# A nanobody against a surface of strand, loop and helix

A surface that mixes exposed backbone, nonpolar side chains and charges poses a problem of compensation: a binder must cover the nonpolar parts while replacing the hydrogen bonds lost when water is displaced. Here that surface belonged to an LpdD-like chaperone-like domain-containing protein from Selenomonadales, and the binder was a 112-residue nanobody.

Target sequence: MLSTKITVGSQPYEITAAVTLCGKDVVVAIGGGQAPHVGAAALALPRMSLKNNGVISATASVLCVTGHKEDVITRDAALRMASKLNTTVLVSVGLHLDNATPEDIKRLQANFERLVDKIETWLIKNRG

Starting nanobody: EVQLVESGGGLVQAGGSLRLSCVASGIKLKDINYAWYRQPPGNERDWVATIVDEGTNYADSVKGRFTVSRDNAKNTLYLQMNSLEPEDTATYYCWDQFFDIWGQGTLVTVSS

Backbone model:
Amino acid sequence: MLSTKITVGSQPYEITAAVTLCGKDVVVAIGGGQAPHVGAAALALPRMSLKNNGVISATASVLCVTGHKEDVITRDAALRMASKLNTTVLVSVGLHLDNATPEDIKRLQANFERLVDKIETWLIKNRG
Amino acid sequence: EVQLVESGGGLVQAGGSLRLSCVASGIKLKDINYAWYRQPPGNERDWVATIVDEGTNYADSVKGRFTVSRDNAKNTLYLQMNSLEPEDTATYYCWDQFFDIWGQGTLVTVSS
């Protein structure tokens, strides 16, 4: 199994992914802010879009930790990677920042998007 | 940088055949989803065919007449078009789902 760590941003908005390739399947753990943890997990599987428009889509099962709100970004990341890479993807995400302002959240979200971009780039270069 | 370049379009009589090519650079074709679309004059872009790994899917209007394939050594996607009809007249585009990148298009004109 091939693994890497990818980091984006700087404190307090730093986020890190641990990425593992299991054949074509992908496991990603993402944590950051002040206290990395597991807030949600999502397993996504690729499929042909129900709109019959030639697009590979995905479906996801999401597990949420009570009191955490990472479920949407975790689901979205898993779905995105599964559809773009046409493979099974498991993602866990835990991001925390005490007393976060809306600006703090926007900066974490921007870094999260950049991190997913870098994960996808690493995966396409290293699988197969 | 990822680029897609289509070629092989032209004028062909109804009942004829044509093979379109799409050459990719900056990425390996075998690893992601690629598709052919077409835009008839004055109309919206329509899906034609998709290739994912070794799996293929076709729009109903072209099934049995068109075949999508790829040559990974040449990093080239193909669309073999047989039994062409005037309704197949369109600009044909290839699309890379990973980068959401389109080619410039190649015009196919099918005359009666």
């Amino acid at each position: 199994m091939l693994s890497t760590k990818i980091t984006v941003g700087s404190q307090p908005y730093e986020i890190t992914a641990a990425v593992t390739l299991c054949g074509k399947d992908v496991v990603v753990a993402i944590g950051g802010g002040q206290a990395p943890h597991v807030g949600a997990a999502a397993l996504a599987l690729p499929r042909m879009s129900l709109k019959n428009n030639g697009v590979i889509s995905a479906t996801a099962s999401v597990l949420c930790v009570t009191g955490h709100k990472e479920d949407v970004i975790t689901r979205d990341a898993a779905l995105r990677m599964a559809s773009k890479l046409n493979t099974t993807v498991l993602v866990s995400v835990g991001l925390h920042l005490d007393n976060a302002t809306p600006e703090d959240i926007k900066r974490l979200q921007a870094n999260f998007e950049r991190l997913v971009d870098k994960i996808e780039t690493w995966l396409i270069k290293n699988r197969g | 940088e990822v680029q897609l370049v289509e070629s092989g379009g032209g004028l062909v009589q109804a009942g004829g055949s044509l093979r379109l090519s799409c050459v990719a650079s900056g990425i390996k074709l075998k690893d992601i989803n690629y598709a052919w679309y077409r835009q008839p004059p004055g109309n919206e872009r329509d899906w034609v065919a998709t290739i994912v790994d070794e799996g293929t899917n076709y729009a109903d209007s072209v099934k049995g007449r068109f075949t999508v394939s790829r040559d990974n050594a040449k990093n080239t996607l193909y669309l073999q078009m047989n039994s062409l009809e005037p309704e197949d007249t369109a600009t044909y585009y290839c699309w890379d789902q990973f980068f959401d990148i389109w080619g410039q298009g190649t015009l196919v004109t099918v005359s009666s």

Residues are numbered sequentially along each chain, not by an antibody scheme. All structures and binding outcomes came from computational prediction, not measurement. Each step edited the running best, initially the starting nanobody.

## The loops around the target's I56

Step 1 combined N33R in CDR1 with D53E in CDR2. The binder's N33 had rested against the target's I56, and its D53 had formed a salt bridge with the target's K24. The complex was predicted to bind far less tightly than the running best. No reliable pose emerged. Both edits lengthened a side chain, so crowding was a possible cause.

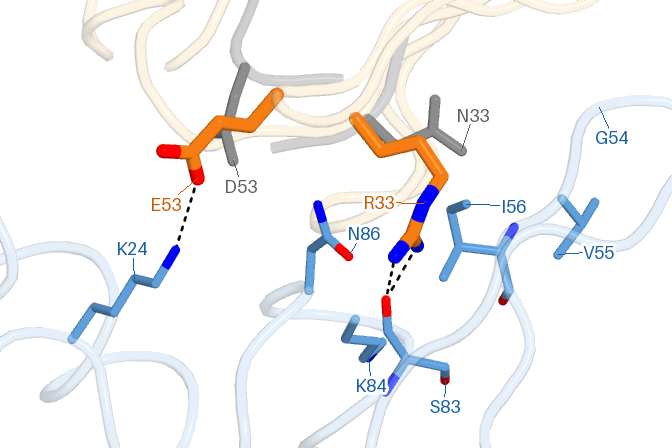
N33R and D53E near the target's K24, I56 and N86, with old side chains gray, new ones orange and target residues blue. These views use one predicted model apiece and draw its polar contacts as dashes; the text follows the consensus of the predictions, so the two can differ.

Step 2 paired N33T, again beside the target's I56, with T50K in CDR2, where threonine had hydrogen-bonded to the backbone of the target's G54. The pair was predicted to disfavor binding strongly, and the binder could not be placed with confidence. A long, charged lysine may have fitted poorly where a short hydroxyl side chain had reached the backbone.

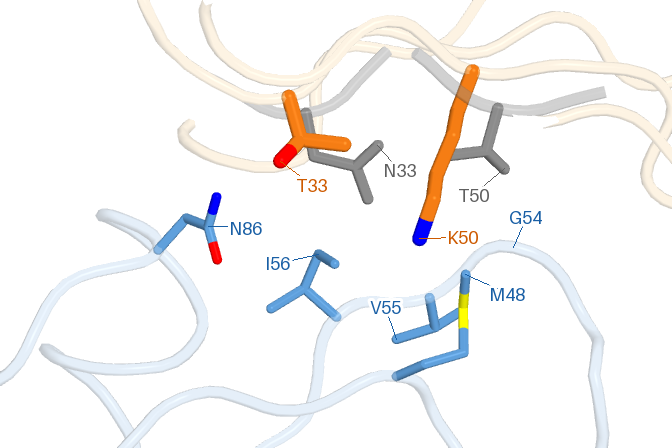
T50K and N33T beside the target's M48, G54 and I56.

Step 3 joined D53E, at the bridge to the target's K24, with F98V in CDR3. The phenylalanine had lain against the target's helical K84, L85, E120 and I124, its backbone hydrogen-bonded to K84. The variant lost much of its predicted affinity and had no dependable pose. Valine probably could not span that patch, although the accompanying edit confounded the comparison.

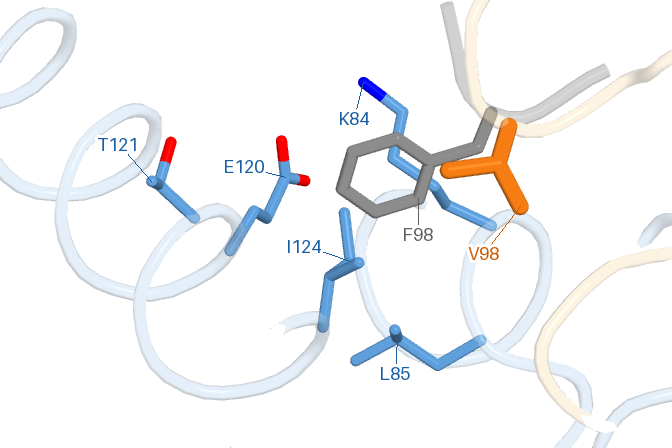
F98V facing the target's K84, L85, E120 and I124.

Step 4 made D53S, removing the charge opposite the target's K24, and Q97H in CDR3, where glutamine had touched the target's I56 and hydrogen-bonded to its backbone. These loop edits greatly weakened modelled binding and left the pose uncertain. Histidine can form hydrogen bonds, but its rigid ring may not have reproduced glutamine's reach.

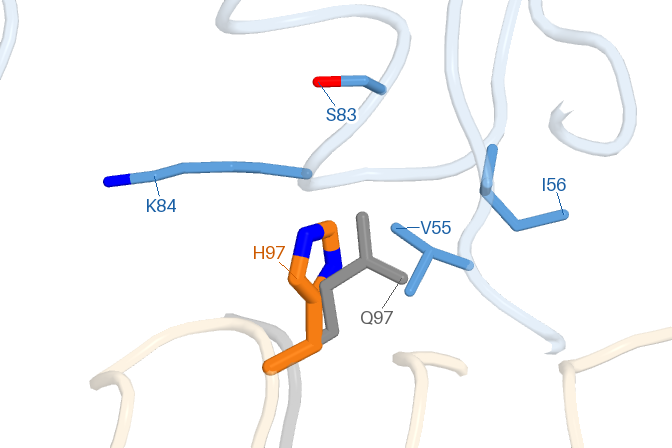
Q97H beside the target's V55, I56 and K84.

## The helical face and its neighbors

Step 5 combined I32L and N33R in CDR1, whose original residues had touched the target's I124 and I56, respectively. With both edits, the complex was expected to be far less stable. No trustworthy arrangement was found. Leucine preserved the nonpolar character, so suspicion fell on the bulky arginine, though altered branching could also have mattered.

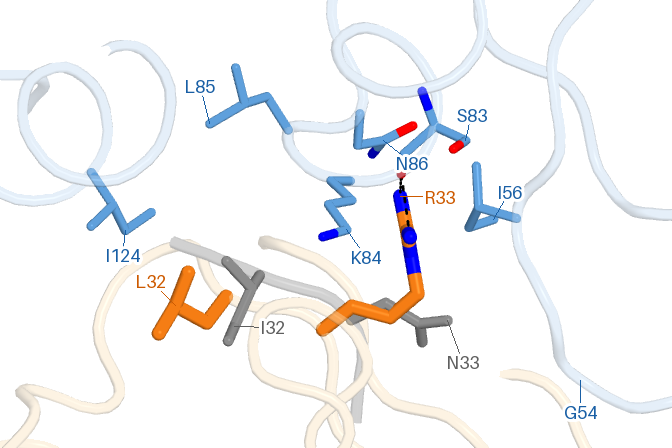
N33R and I32L near the target's I56, N86 and I124.

Step 6 made D31E in CDR1, whose backbone had hydrogen-bonded to the target's R127, and F98L, replacing the ring on the target's helices. Against the running best, the variant lost heavily on predicted affinity. Its pose was unresolved. Since glutamate kept both the charge and the backbone groups, the missing ring seemed the likelier cause.

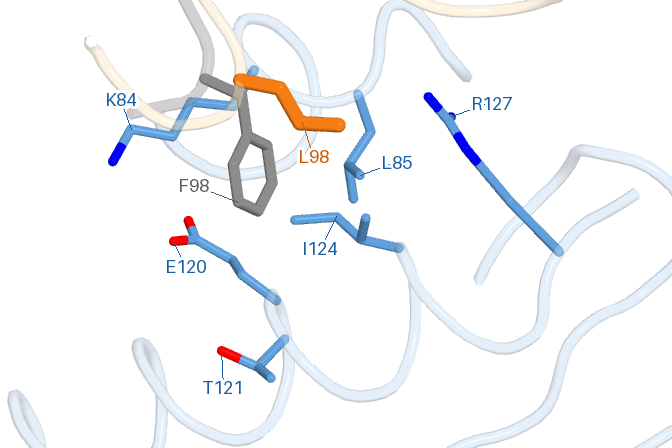
F98L near the target's K84, L85, I124 and R127.

Step 7 introduced N33P, beside the target's I56, and N57Y in CDR2, where asparagine had touched the target's M48. The complex was predicted to bind far more tightly, and this variant became the running best. Proline touched the target's N86 as well as I56, tyrosine lay against the target's M48, and the binder's I27 reached the target's I124. Proline may have stiffened CDR1 as arginine and threonine could not, while an aromatic ring generally suits methionine's polarizable sulfur. Neither edit could be credited alone.

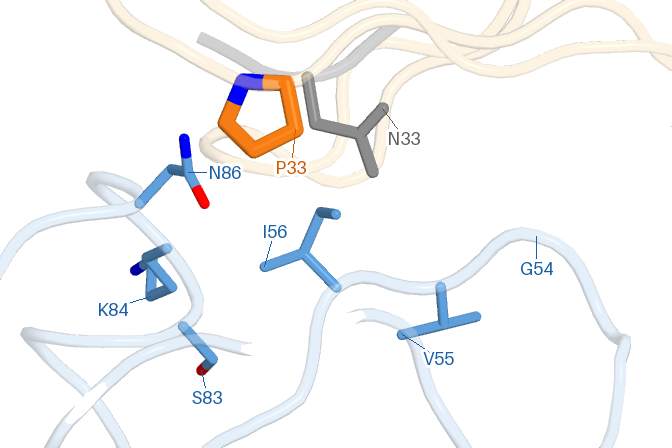
N33P beside the target's I56 and N86.

Step 8 paired D53T, at the bridge to the target's K24, with F98E, at the contact with both target helices. The edits were computed to disfavor binding strongly, and no convincing pose remained. Glutamate would have put a negative charge beside the target's nonpolar L85 and I124 and acidic E120, probably a poor match.

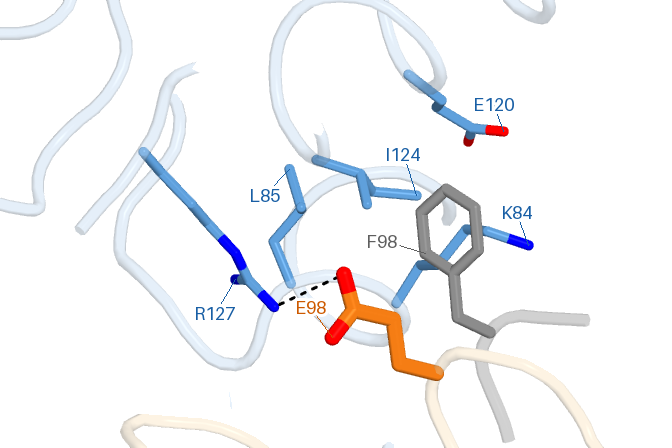
F98E among the target's K84, L85, E120 and I124.

Step 9 made I27T in CDR1 and F98L. Both old residues had touched the target's I124, the phenylalanine also covering its K84, L85 and E120. The variant lost a great deal of predicted affinity. Threonine made no lasting contact, leucine reached only the target's K84 and I124, and the binder's I32 lost hold of the target's I124. Thinner nonpolar coverage of the helices plausibly explained the loss.

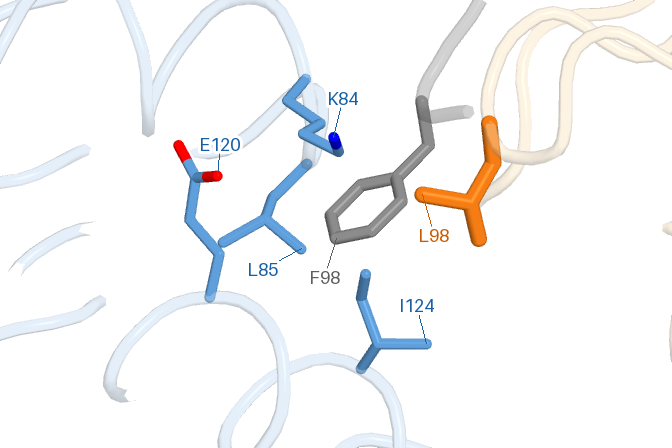
F98L against the target's K84, L85, E120 and I124.

## The polar rim

Step 10 combined D53G and E54D in CDR2. The binder's D53 had paired with the target's K24, and its E54 had hydrogen-bonded to the target's N86. These edits strengthened predicted binding and were carried forward. Neither new residue kept a persistent contact, and the binder's K30 replaced its I27 against the target's I124. The contacts did not explain the gain. Glycine may have allowed a turn that glutamate, serine and threonine did not; in any case, this salt bridge was dispensable.

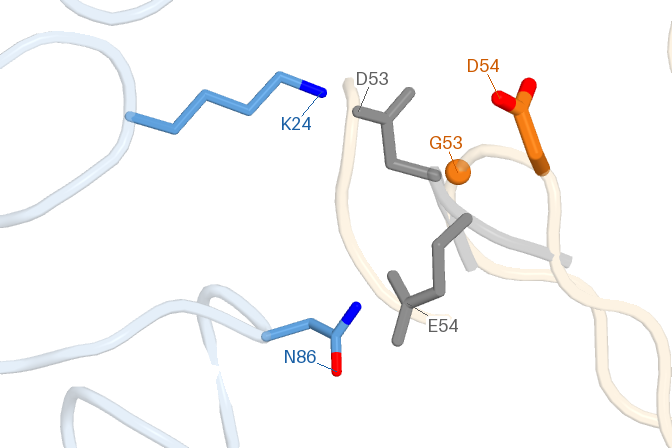
D53G and E54D near the target's K24 and N86.

Step 11 made L29D in CDR1, where leucine had no stable contact, and V52A in CDR2, where valine had touched the target's I56 and N86. With these edits the complex was expected to be more stable, and the variant became the running best. Aspartate met the target's I124 and formed a salt bridge with its R127, while alanine kept only the target's I56.

Nearby, the backbone hydrogen bond of the binder's D31 moved from the target's R127 to its N86, and the binder's framework W47 reached the target's M48. The binder's K30 and I32 lost contact with the target's I124 and L85, respectively. The new charge pair and a smaller side chain may together have let the loops settle closer.

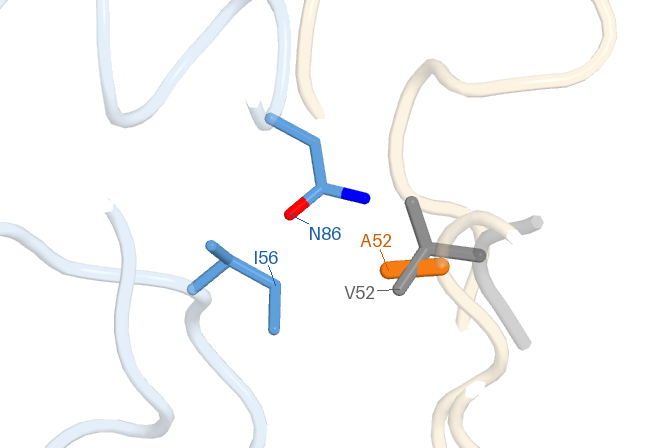
V52A beside the target's I56 and N86.

## The strand edge and adjoining loop

Step 12 paired T50Q with W95I in CDR3. The threonine had by then been touching the target's M48 and I56 while bonding to its G54 backbone; the tryptophan had covered the target's V55. Against the running best, the variant lost badly on computed affinity and gave no credible pose. Glutamine may have been too long, and isoleucine too small to replace the indole ring.

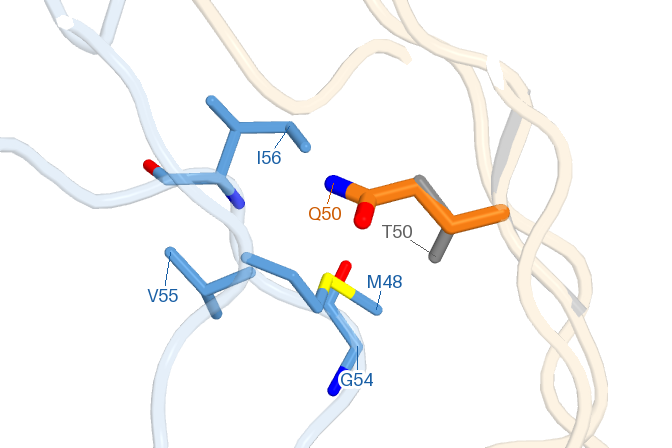
T50Q, overlaid on the running best's pose, near the target's M48, G54 and I56.

Step 13 made T50Y and Y57V, changing the binder's link to the target's G54 backbone and two residues that had touched the target's M48. The complex was predicted to bind far less tightly, with its geometry in doubt. The edits moved aromatic bulk from a position that accepted it to one that probably lacked room.

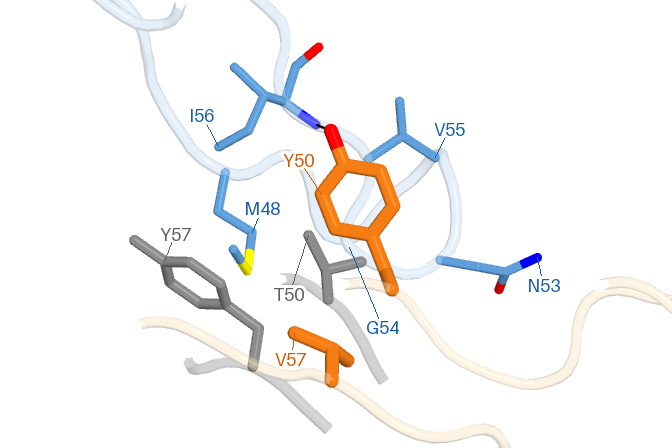
T50Y and Y57V around the target's M48, G54 and I56.

Step 14 combined T50L, at the hydrogen bond to the target's G54, with F98L, on the target's helices. The pair strongly disfavored binding in the model. The binder's L50 touched the target's M48, G54, V55 and I56 but could not supply the hydrogen bond, and its Q97 gained contact with the target's V55. The binder's L98 again missed the target's L85 and E120. Extra packing apparently could not repay those losses.

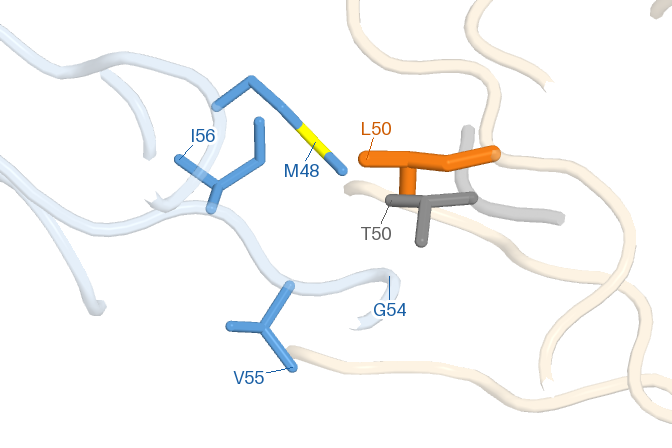
T50L against the target's M48, G54, V55 and I56.

Step 15 made T50D and Y57P, replacing the hydroxyl bonded to the target's G54 and the ring on its M48. The variant lost much of its expected affinity, and its placement was unreliable. Burying a carboxylate among nonpolar residues would have been costly, and proline may have both uncovered the methionine and distorted CDR2.

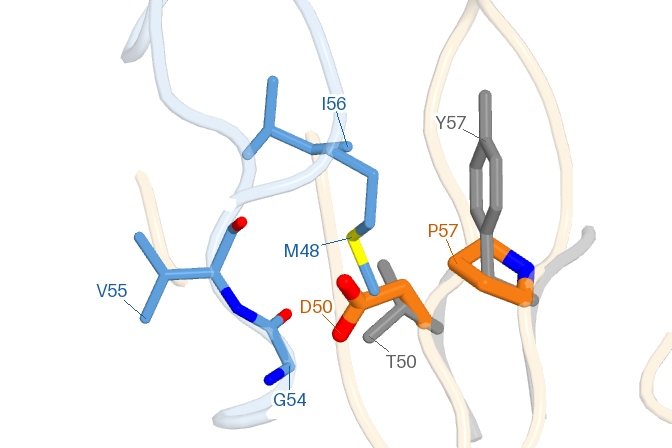
T50D and Y57P, overlaid on the running best's pose, near the target's M48, G54 and I56.

## The rim around the target's N86

Step 16 introduced D31W and A52N. The aspartate had formed a salt bridge with the target's K24 and a backbone hydrogen bond to its N86; the alanine had touched the target's I56. These loop edits greatly weakened predicted binding. Tryptophan kept the backbone bond and lay against the target's K24 and R127. Asparagine touched the target's I56 and N86, hydrogen-bonding to the latter, and the binder's I27 and D29 gained packing with the target's I124 and R127, respectively. The added contacts did not account for the outcome; losing the charge pair or burying an amide may have outweighed them.

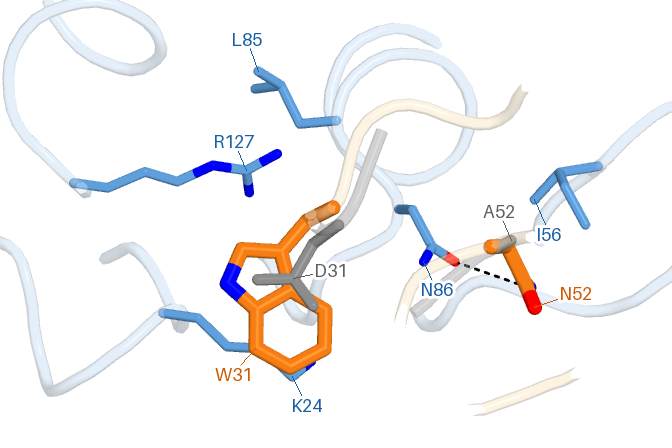
D31W and A52N near the target's K24, I56, N86 and R127.

## What this target wants

The best design came from step 11 and carried L29D, N33P, V52A, D53G, E54D and N57Y. It was predicted to bind far better than the start, with a confidently modelled interface.

Final nanobody: EVQLVESGGGLVQAGGSLRLSCVASGIKDKDIPYAWYRQPPGNERDWVATIAGDGTYYADSVKGRFTVSRDNAKNTLYLQMNSLEPEDTATYYCWDQFFDIWGQGTLVTVSS

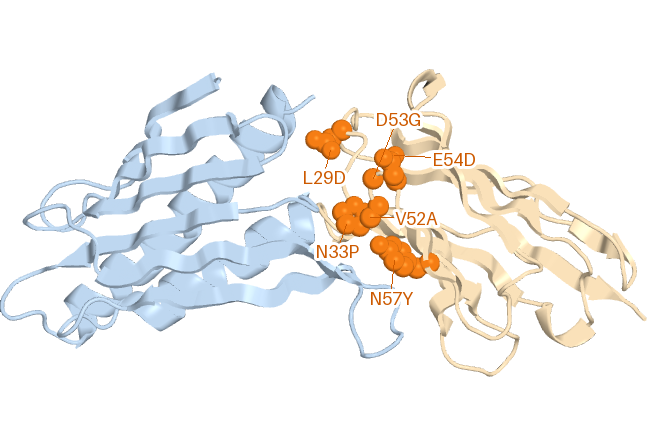
The final complex, with the target pale blue, the binder pale orange and side chains differing from the start as orange spheres.

The predictions favored a broad aromatic ring at binder position 98, spanning the target's helices, with I32 alongside. They favored the binder's short T50 and flexible Q97 for hydrogen bonds to the target's backbone, compact P33 and A52 around the target's I56, and aromatic Y57 and W95 over the target's M48 and V55. The binder's framework Y37 and W47, never edited, held the target's loop around N53. At the rim, the favored arrangement set binder aspartates 29 and 31 opposite the target's R127 and K24, with glycine at binder position 53.

The predictions argued against replacing the binder's F98 with aliphatic or acidic residues, putting bulk or charge at its positions 33 and 50, and trading backbone hydrogen bonds or charge pairs for mere contact. Because every step changed two residues, these preferences remained inferences from combinations.